Q: The target is ribosome-recycling factor from Bacteroidota: MIRLFLPPLTEERRKELVKKCQGEGEHSKIAIRNIRRDAIEHIKKLQKNGLSEDAAKDAEADMQQITDKFTAQVEKHLDAKEKEIMSV

The starting nanobody, numbered sequentially along its chain, is: QVQLQESGGGLVQPGGSLRLSCAASGRIFSILFASWFRQAPGKEREFVAVALAGGTQTFYADSVQGRFTVSRDDAKNTVYLQMNSLKPEDTAVYYCAILAITPGGRSESYWGQGTQVTVSS

In silico complex, binder last:
Amino acid sequence: MIRLFLPPLTEERRKELVKKCQGEGEHSKIAIRNIRRDAIEHIKKLQKNGLSEDAAKDAEADMQQITDKFTAQVEKHLDAKEKEIMSV
Amino acid sequence: QVQLQESGGGLVQPGGSLRLSCAASGRIFSILFASWFRQAPGKEREFVAVALAGGTQTFYADSVQGRFTVSRDDAKNTVYLQMNSLKPEDTAVYYCAILAITPGGRSESYWGQGTQVTVSS
């Protein structure tokens, strides 16, 4: 096995990588919440131009589900990445 | 910069069909909403249809429900409006609008310049 340009990982170095991954995960969750807020504001603009109130409520509910799903996917990905880093 | 280009407009007889396309160019991570609006001469711009991210949720103005279908191809960053059973009342400039997520995780609204649809005998 050839390991050119890849130094051995110490436990401290693995912990640093996990901390970086957690930070990236938190930034992703914050961005998803901001996008949800912008999407809800966009739906209100659609209502002003003729989207019905009932359709707007359905669209907001769907955006909530979509953002919850993305947040859960971020958590699942982060957990898998941490386990991968720590297993080596 | 993201730019939208509509195409597929034209002159069609009542009862006919047209398919509008809206291609987004530039760096887009994802399209959150893909919408169509229209504006007839002397009237305010009105909502026509919207497709949400996730692929299955679409909403329509009552005046086009059952005749128009909005769809999207996220691999091509392209939005479509299939217009069937066209009526003279559908004559308007049709605009594509999107709310997109760009690299860096920000959302931005973009509008096309419009394409003319004319329904007359």
């Amino acid at each position: 096995m050839i390991r050119l340009f890849l130094p051995p990982l110490t436990e401290e170095r693995r912990k640093e990588l996990v901390k970086k991954c957690q930070g990236e995960g938190e930034h992703s969750k914050i961005a998803i919440r901001n996008i949800r807020r912008d999407a809800i504001e966009h739906i209100k603009k659609l209502q002003k131009n003729g989207l019905s109130e009932d359709a707007a409520k359905d669209a907001e509910a769907d955006m909530q589900q979509i953002t919850d799903k993305f947040t859960a996917q971020v958590e699942k990905h982060l957990d898998a990445k941490e386990k991968e880093i720590m297993s080596v | 910069q993201v730019q939208l280009q509509e195409s597929g407009g034209g002159l069609v007889q009542p009862g006919g069909s047209l398919r509008l396309s809206c291609a987004a160019s530039g760096r887009i991570f994802s399209i959150l909403f893909a919408s169509w609006f229209r504006q007839a001469p002397g009237k305010e711009r009105e909502f026509v249809a919207v497709a949400l991210a996730g692929g299955t949720q679409t909403f329509y103005a009552d005046s086009v429900q059952g005749r128009f279908t909005v769809s999207r191809d996220d691999a091509k960053n392209t939005v479509y409006l299939q217009m069937n059973s066209l009526k003279p009342e559908d004559t308007a400039v049709y605009y594509c609008a999107i709310l997109a997520i760009t690299p860096g995780g920000r959302s931005e609204s973009y509008w096309g310049q419009g394409t003319q649809v004319t329904v007359s005998s």

A: Nothing here is measured; the structures and the outcomes are all computed predictions.

Q: The first trial is S107I. The binder's S107, in CDR3, hydrogen-bonds to target D38. Is the change predicted to compromise binding relative to the starting design?

A: Yes, severely, and the variant cannot be placed reliably on the target. Isoleucine has no hydroxyl, so it probably trades the hydrogen bond for a greasy group beside a charged carboxylate. The starting design remains the incumbent.

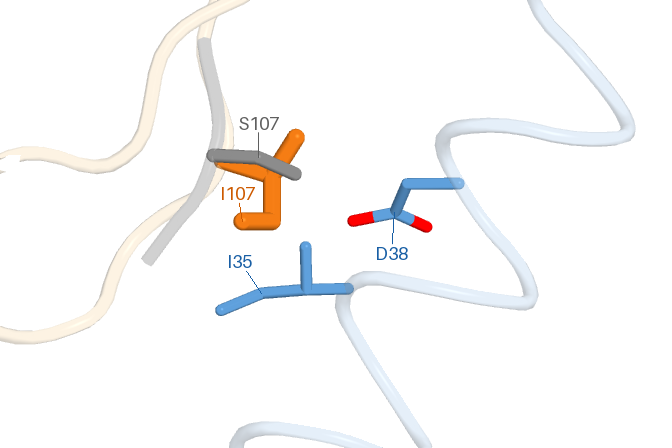
S107I, laid onto the earlier design's pose near target I35 and D38, with the old side chain gray, the new one orange and target residues blue. Dashes in these pictures mark polar contacts in a single prediction; the description keeps to bonds found in a majority of the models.

Q: The binder's I101, also in CDR3, rests against target I35. Should I expect I101T to boost binding?

A: No, expect a decline, again without a trustworthy pose. Threonine is smaller and more polar, and likely a poorer partner for a hydrophobic side chain.

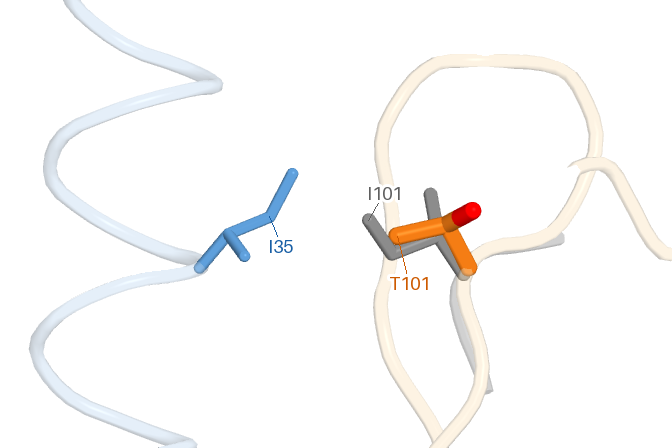
I101T beside target I35.

Q: In CDR2, the binder's Q57 touches and hydrogen-bonds to target D62. Estimate whether Q57R improves, impairs or maintains binding.

A: It likely improves it. Arginine still lies against D62 and now forms a salt bridge with it, so opposite charges plausibly explain the gain. Q57R enters the incumbent.

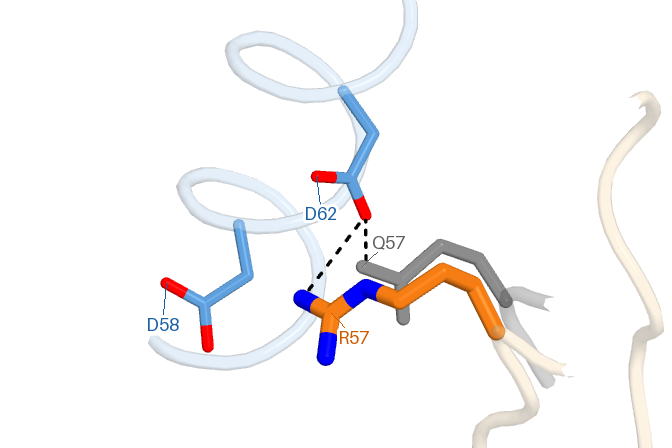
Q57R with target D58 and D62.

Q: The binder's L52, in CDR2, sits against target A59. Is the L52R variant predicted to be a stronger binder than the incumbent, or a weaker one?

A: A much weaker one, with no dependable pose. Despite the acidic residues nearby, a long, charged side chain probably fits badly against this small nonpolar spot.

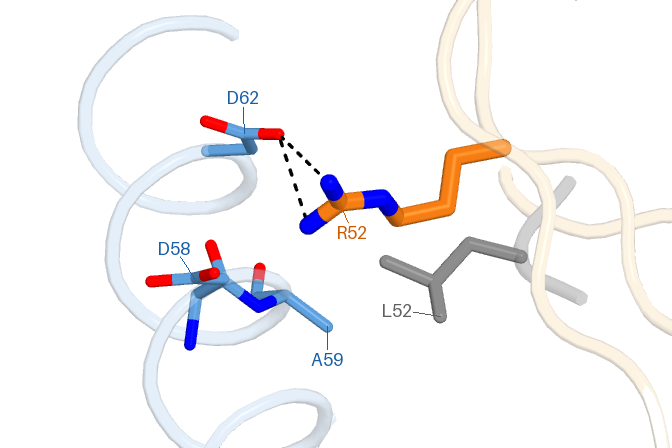
L52R with target D58, A59 and D62.

Q: I'm deciding whether to order L52I, which changes the same leucine against target A59. Is it expected to bind better or worse than the incumbent?

A: Neither; it's about the same. Isoleucine keeps the A59 contact, suggesting that similar size and hydrophobicity are enough here. L52 stays.

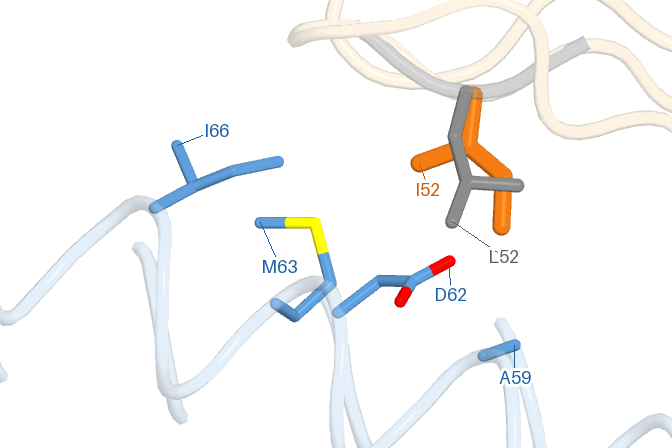
L52I with target A59, D62, M63 and I66.

Q: The binder's F59, in CDR2, covers target A55, D58 and A59. For F59H, which way does predicted binding move?

A: Neither way. Histidine keeps A55 and hydrogen-bonds to D58 but leaves A59. Elsewhere, binder F33, L52 and R57 gain contacts, while others disappear, including the bond from binder S107 to target D38. Gains and losses seem to cancel, and F59 stays.

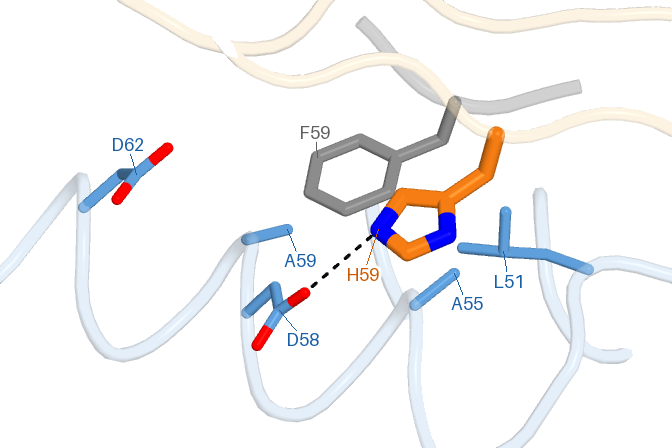
F59H with target L51, A55, D58, A59 and D62.

Q: The binder's T56, in CDR2, has no consistent contact with the target. Is T56G predicted to compromise binding?

A: No, it's an improvement, and is carried forward. Glycine only grazes target D62 and I66, but neighbouring binder R57 shifts its packing from D62 to D58, gaining a salt bridge and a hydrogen bond to that residue's backbone. A more flexible loop may let the arginine settle better.

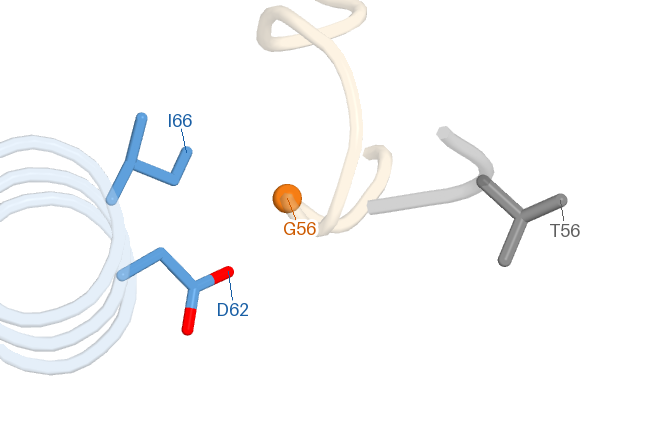
T56G near target D62 and I66, with the old binder laid onto the new pose.

Q: The binder's S35, in CDR1, lightly touches target H42 and L46. Should I expect S35G to boost binding?

A: No, expect a decline. Glycine loses those touches, although binder L99 gains contact with target A39. Such light contacts hardly explain the drop; serine may also fill space or steady the fold.

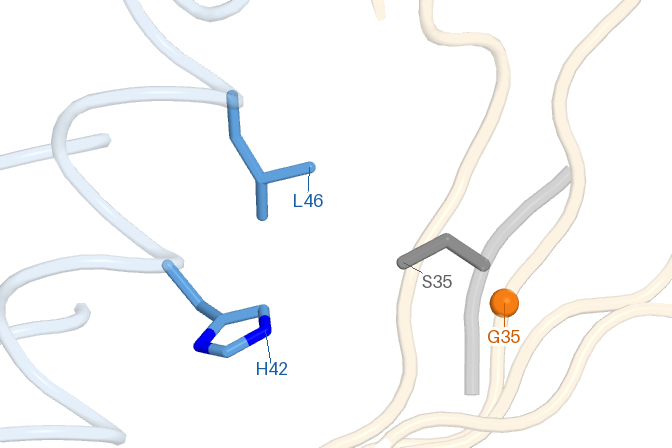
S35G with target H42 and L46.

Q: The binder's G105, in CDR3, just brushes target I35. Estimate whether G105L improves, impairs or maintains binding.

A: It likely maintains it. Leucine reaches target A31, but binder L32 loses target I35, perhaps an even exchange. The incumbent stands.

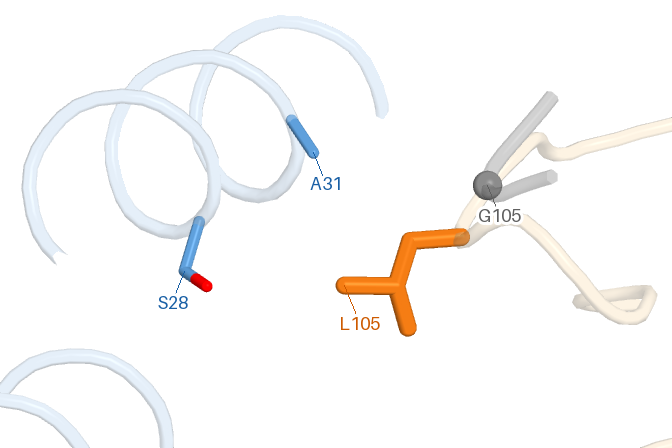
G105L with target S28 and A31.

Q: The binder's G54, in CDR2, grazes target I66. Does G54A make a stronger or a weaker predicted binder?

A: Neither; it is modelled as equivalent and is not kept. Binder R57 regains packing against target D62, but alanine still only skims I66, so its methyl group seems to add little.

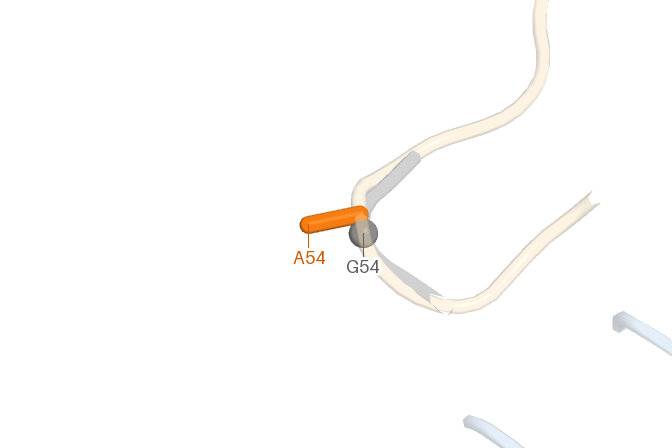
G54A, with no target residue close enough to be drawn.

Q: I'm considering a variant with F33I, T102L and G105L. The binder's F33, in CDR1, contacts target A39, H42, I43 and M63. In CDR3, T102 makes no lasting contact and G105 brushes target I35. Is it expected to bind better or worse?

A: Better, and all three changes join the incumbent. I33 keeps the same partners, L102 stays off the target, and L105 lies on target S28 and A31. Binder S35 gains a hydrogen bond to target H42, binder L99 reaches target D38, and binder L32 moves from target I35 to M63. The smaller residue at 33 might let its neighbours seat more closely, but no change can be credited individually, and G105L alone was neutral.

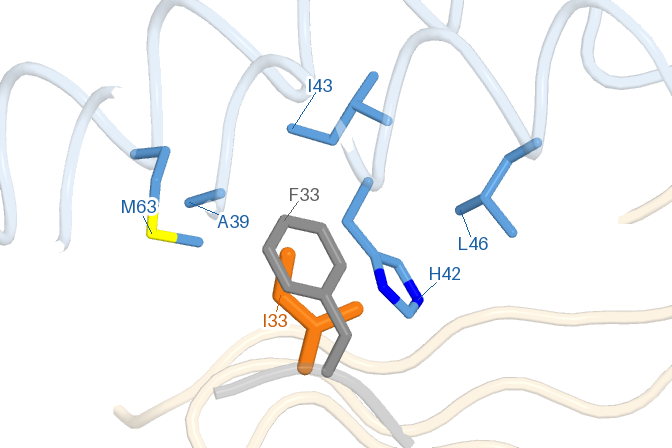
F33I with target A39, H42, I43, L46 and M63.

Q: The binder's F29 has no stable target contact, and its A53, in CDR2, skims target I66. For F29S with A53K, which way does predicted binding move?

A: Upward, and both are carried forward. S29 remains off the target, while K53 lies against target F70, as binder L32 and I101 now do too. Lysine's long hydrocarbon stem can pack on an aromatic ring. Covering F70 is a plausible reason, though either change could be responsible.

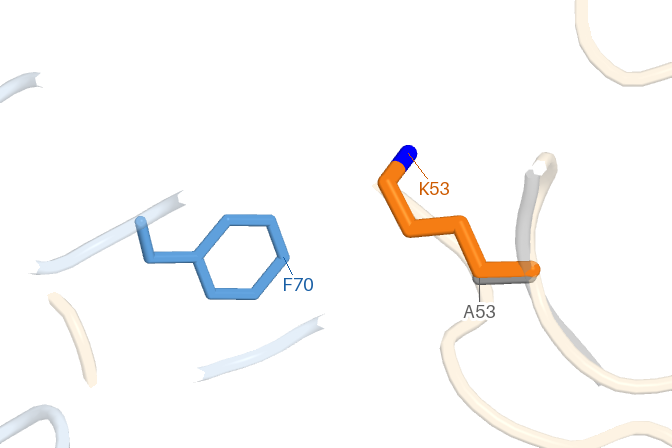
A53K beside target F70.

Q: In CDR2, the binder's V50 touches target L46, and its F59 covers target L51, A55, D58 and A59. Is V50Y with F59M predicted to compromise binding?

A: Yes, heavily. Y50 spreads across target L46, L51 and A59, while M59 retains only A55. Binder S109 gains a hydrogen bond to target H42, but binder F47 loses target L46, and binder R57 loses its D58 salt bridge and its backbone bond to D62. Tyrosine may crowd the patch, or methionine may be a poor substitute for a flat ring.

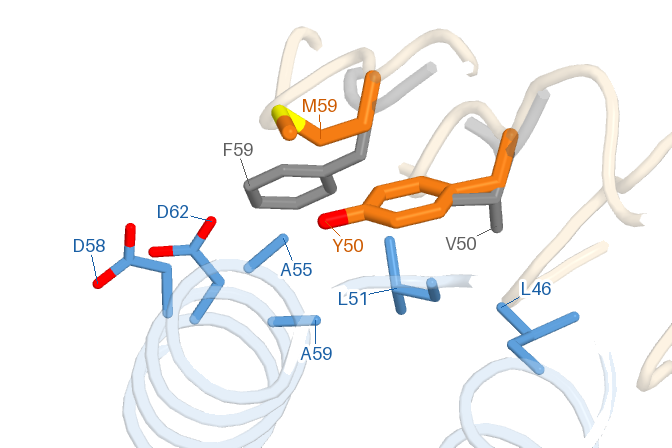
F59M and V50Y with target L46, L51, A55, D58, A59 and D62.

Q: Next come S35Y, R57V and S109T together. The binder's S35 hydrogen-bonds to target H42, its R57 salt-bridges to target D58 and D62, and its S109 grazes H42. Should I expect a boost in binding?

A: No, expect a decline. Y35 keeps the hydrogen bond and T109 the light touch, but V57 only rests on target A59. Despite some new CDR2 contacts, binder L32 loses target F70, and binder I33 loses target A39 and M63. The missing salt bridges are a likely cost, though tyrosine's bulk could contribute.

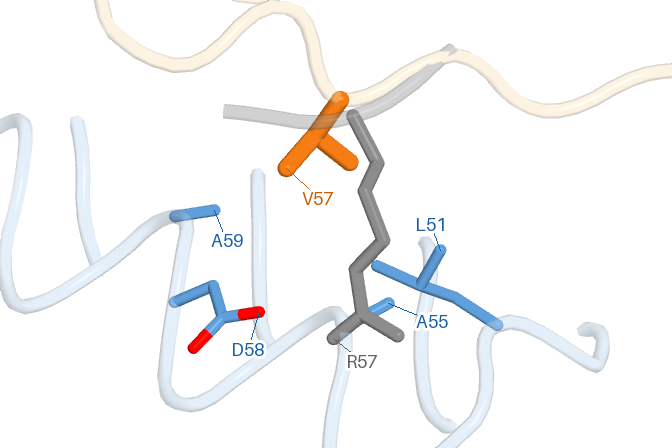
R57V with target L51, A55, D58 and A59, the old binder laid onto the new pose.

Q: The binder's L52 now touches target A59, D62 and M63, its G54 skims target I66, and its F59 covers target L51, A55, D58 and A59. Estimate the effect on binding of L52I, G54P and F59Y together.

A: They likely impair it. Y59 keeps its partners and adds a hydrogen bond to target D62, but I52 holds only A59, and P54 has no regular contact. Binder R57 loses its packing and salt bridge with target D58, and binder L32 loses target F70. Proline may distort the loop, or tyrosine may displace the arginine; L52I was neutral in an earlier design.

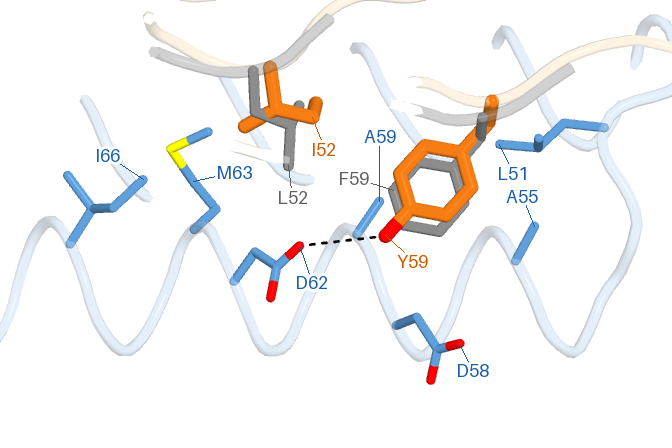
F59Y and L52I with target L51, A55, D58, A59, D62, M63 and I66.

Q: Another trial combines S35L, L52Y and G56R. The binder's S35 bonds to target H42, its L52 lies on target A59, D62 and M63, and its G56 brushes target D62 and I66. Is this a stronger or a weaker predicted binder?

A: A far weaker one, for which no convincing pose emerges. Each change adds bulk, and leucine cannot make serine's hydrogen bond. Crowding is a reasonable guess, but the blame cannot be divided.

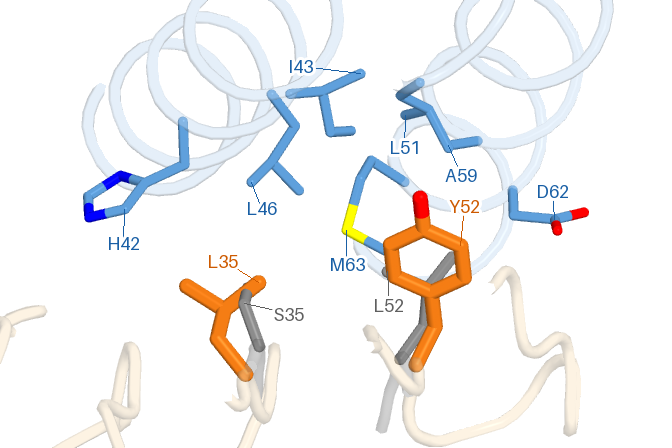
L52Y and S35L with target H42, I43, L46, L51, A59, D62 and M63.

Q: The binder's L105 lies along target S28, A31 and I35. If I order L105G, should I expect better or worse binding?

A: Neither; about the same. Glycine only brushes A31 and I35, so the leucine's packing seems dispensable. This suggests that the earlier three-change gain owed more to F33I, T102L or both. The incumbent keeps L105.

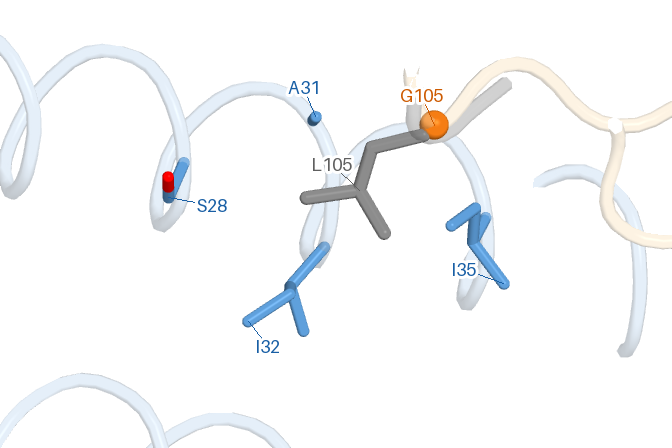
L105G with target S28, A31, I32 and I35.

Q: The binder's R106, in CDR3, makes glancing contact with target I35. For R106M, which way does predicted binding move?

A: There is no real shift. Methionine touches I35 just as lightly, so the charge appears unimportant here. R106 stays.

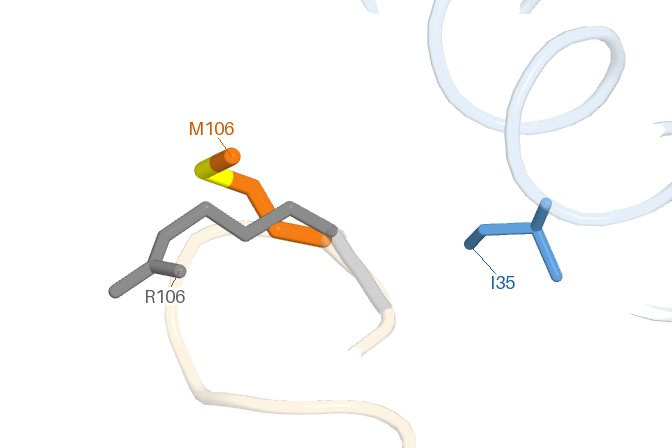
R106M beside target I35.

Q: The binder's L32, in CDR1, rests on target M63 and F70. Is L32G predicted to compromise binding?

A: Yes, it is. Glycine holds neither contact, binder I101 loses target F70, and binder L99 loses target H42. The leucine probably both covers hydrophobic surface and supports CDR3, and it is retained.

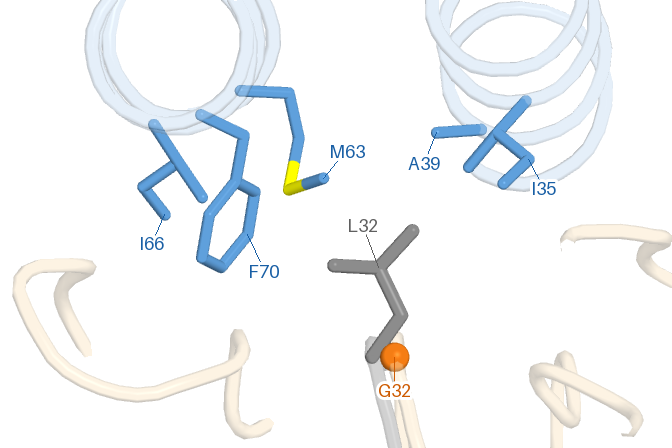
L32G with target I35, A39, M63, I66 and F70.

Q: Which design is best overall?

A: The one carrying F29S, F33I, A53K, T56G, Q57R, T102L and G105L. It is predicted to bind far better than the start, with a confidently modelled interface: QVQLQESGGGLVQPGGSLRLSCAASGRISSILIASWFRQAPGKEREFVAVALKGGGRTFYADSVQGRFTVSRDDAKNTVYLQMNSLKPEDTAVYYCAILAILPGLRSESYWGQGTQVTVSS

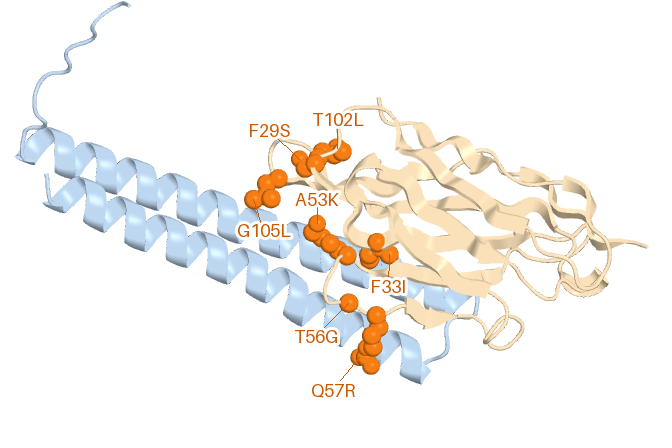
The whole final complex, with the target pale blue, the binder pale orange and side chains that differ from the start as orange spheres.

Q: What does this target want from a binder?

A: The predictions favor hydrophobic coverage of its helices, with a few well-placed polar partners. Binder L32 and I101 cover target M63, F70 and I35, with binder K53 also on F70. Binder I33 and L99 meet target A39 and H42, and a medium aliphatic residue at binder 52 suits target A59. Binder V50 and F59, with the untested framework residues F37 and F47, cover the stretch from target L46 to A59.

For the acidic pair of target D58 and D62, the models favor arginine at binder 57 with glycine before it. They also favor serines at binder 107 and 35, bonding to target D38 and H42. Binder positions 105 and 106 look tolerant.

The predictions argue against arginine at binder 52, isoleucine at 107, threonine at 101 and glycine at 32 or 35. Added bulk at 35, 50, 52 or 56 and proline at 54 are also suspect, though they appear only in combined changes.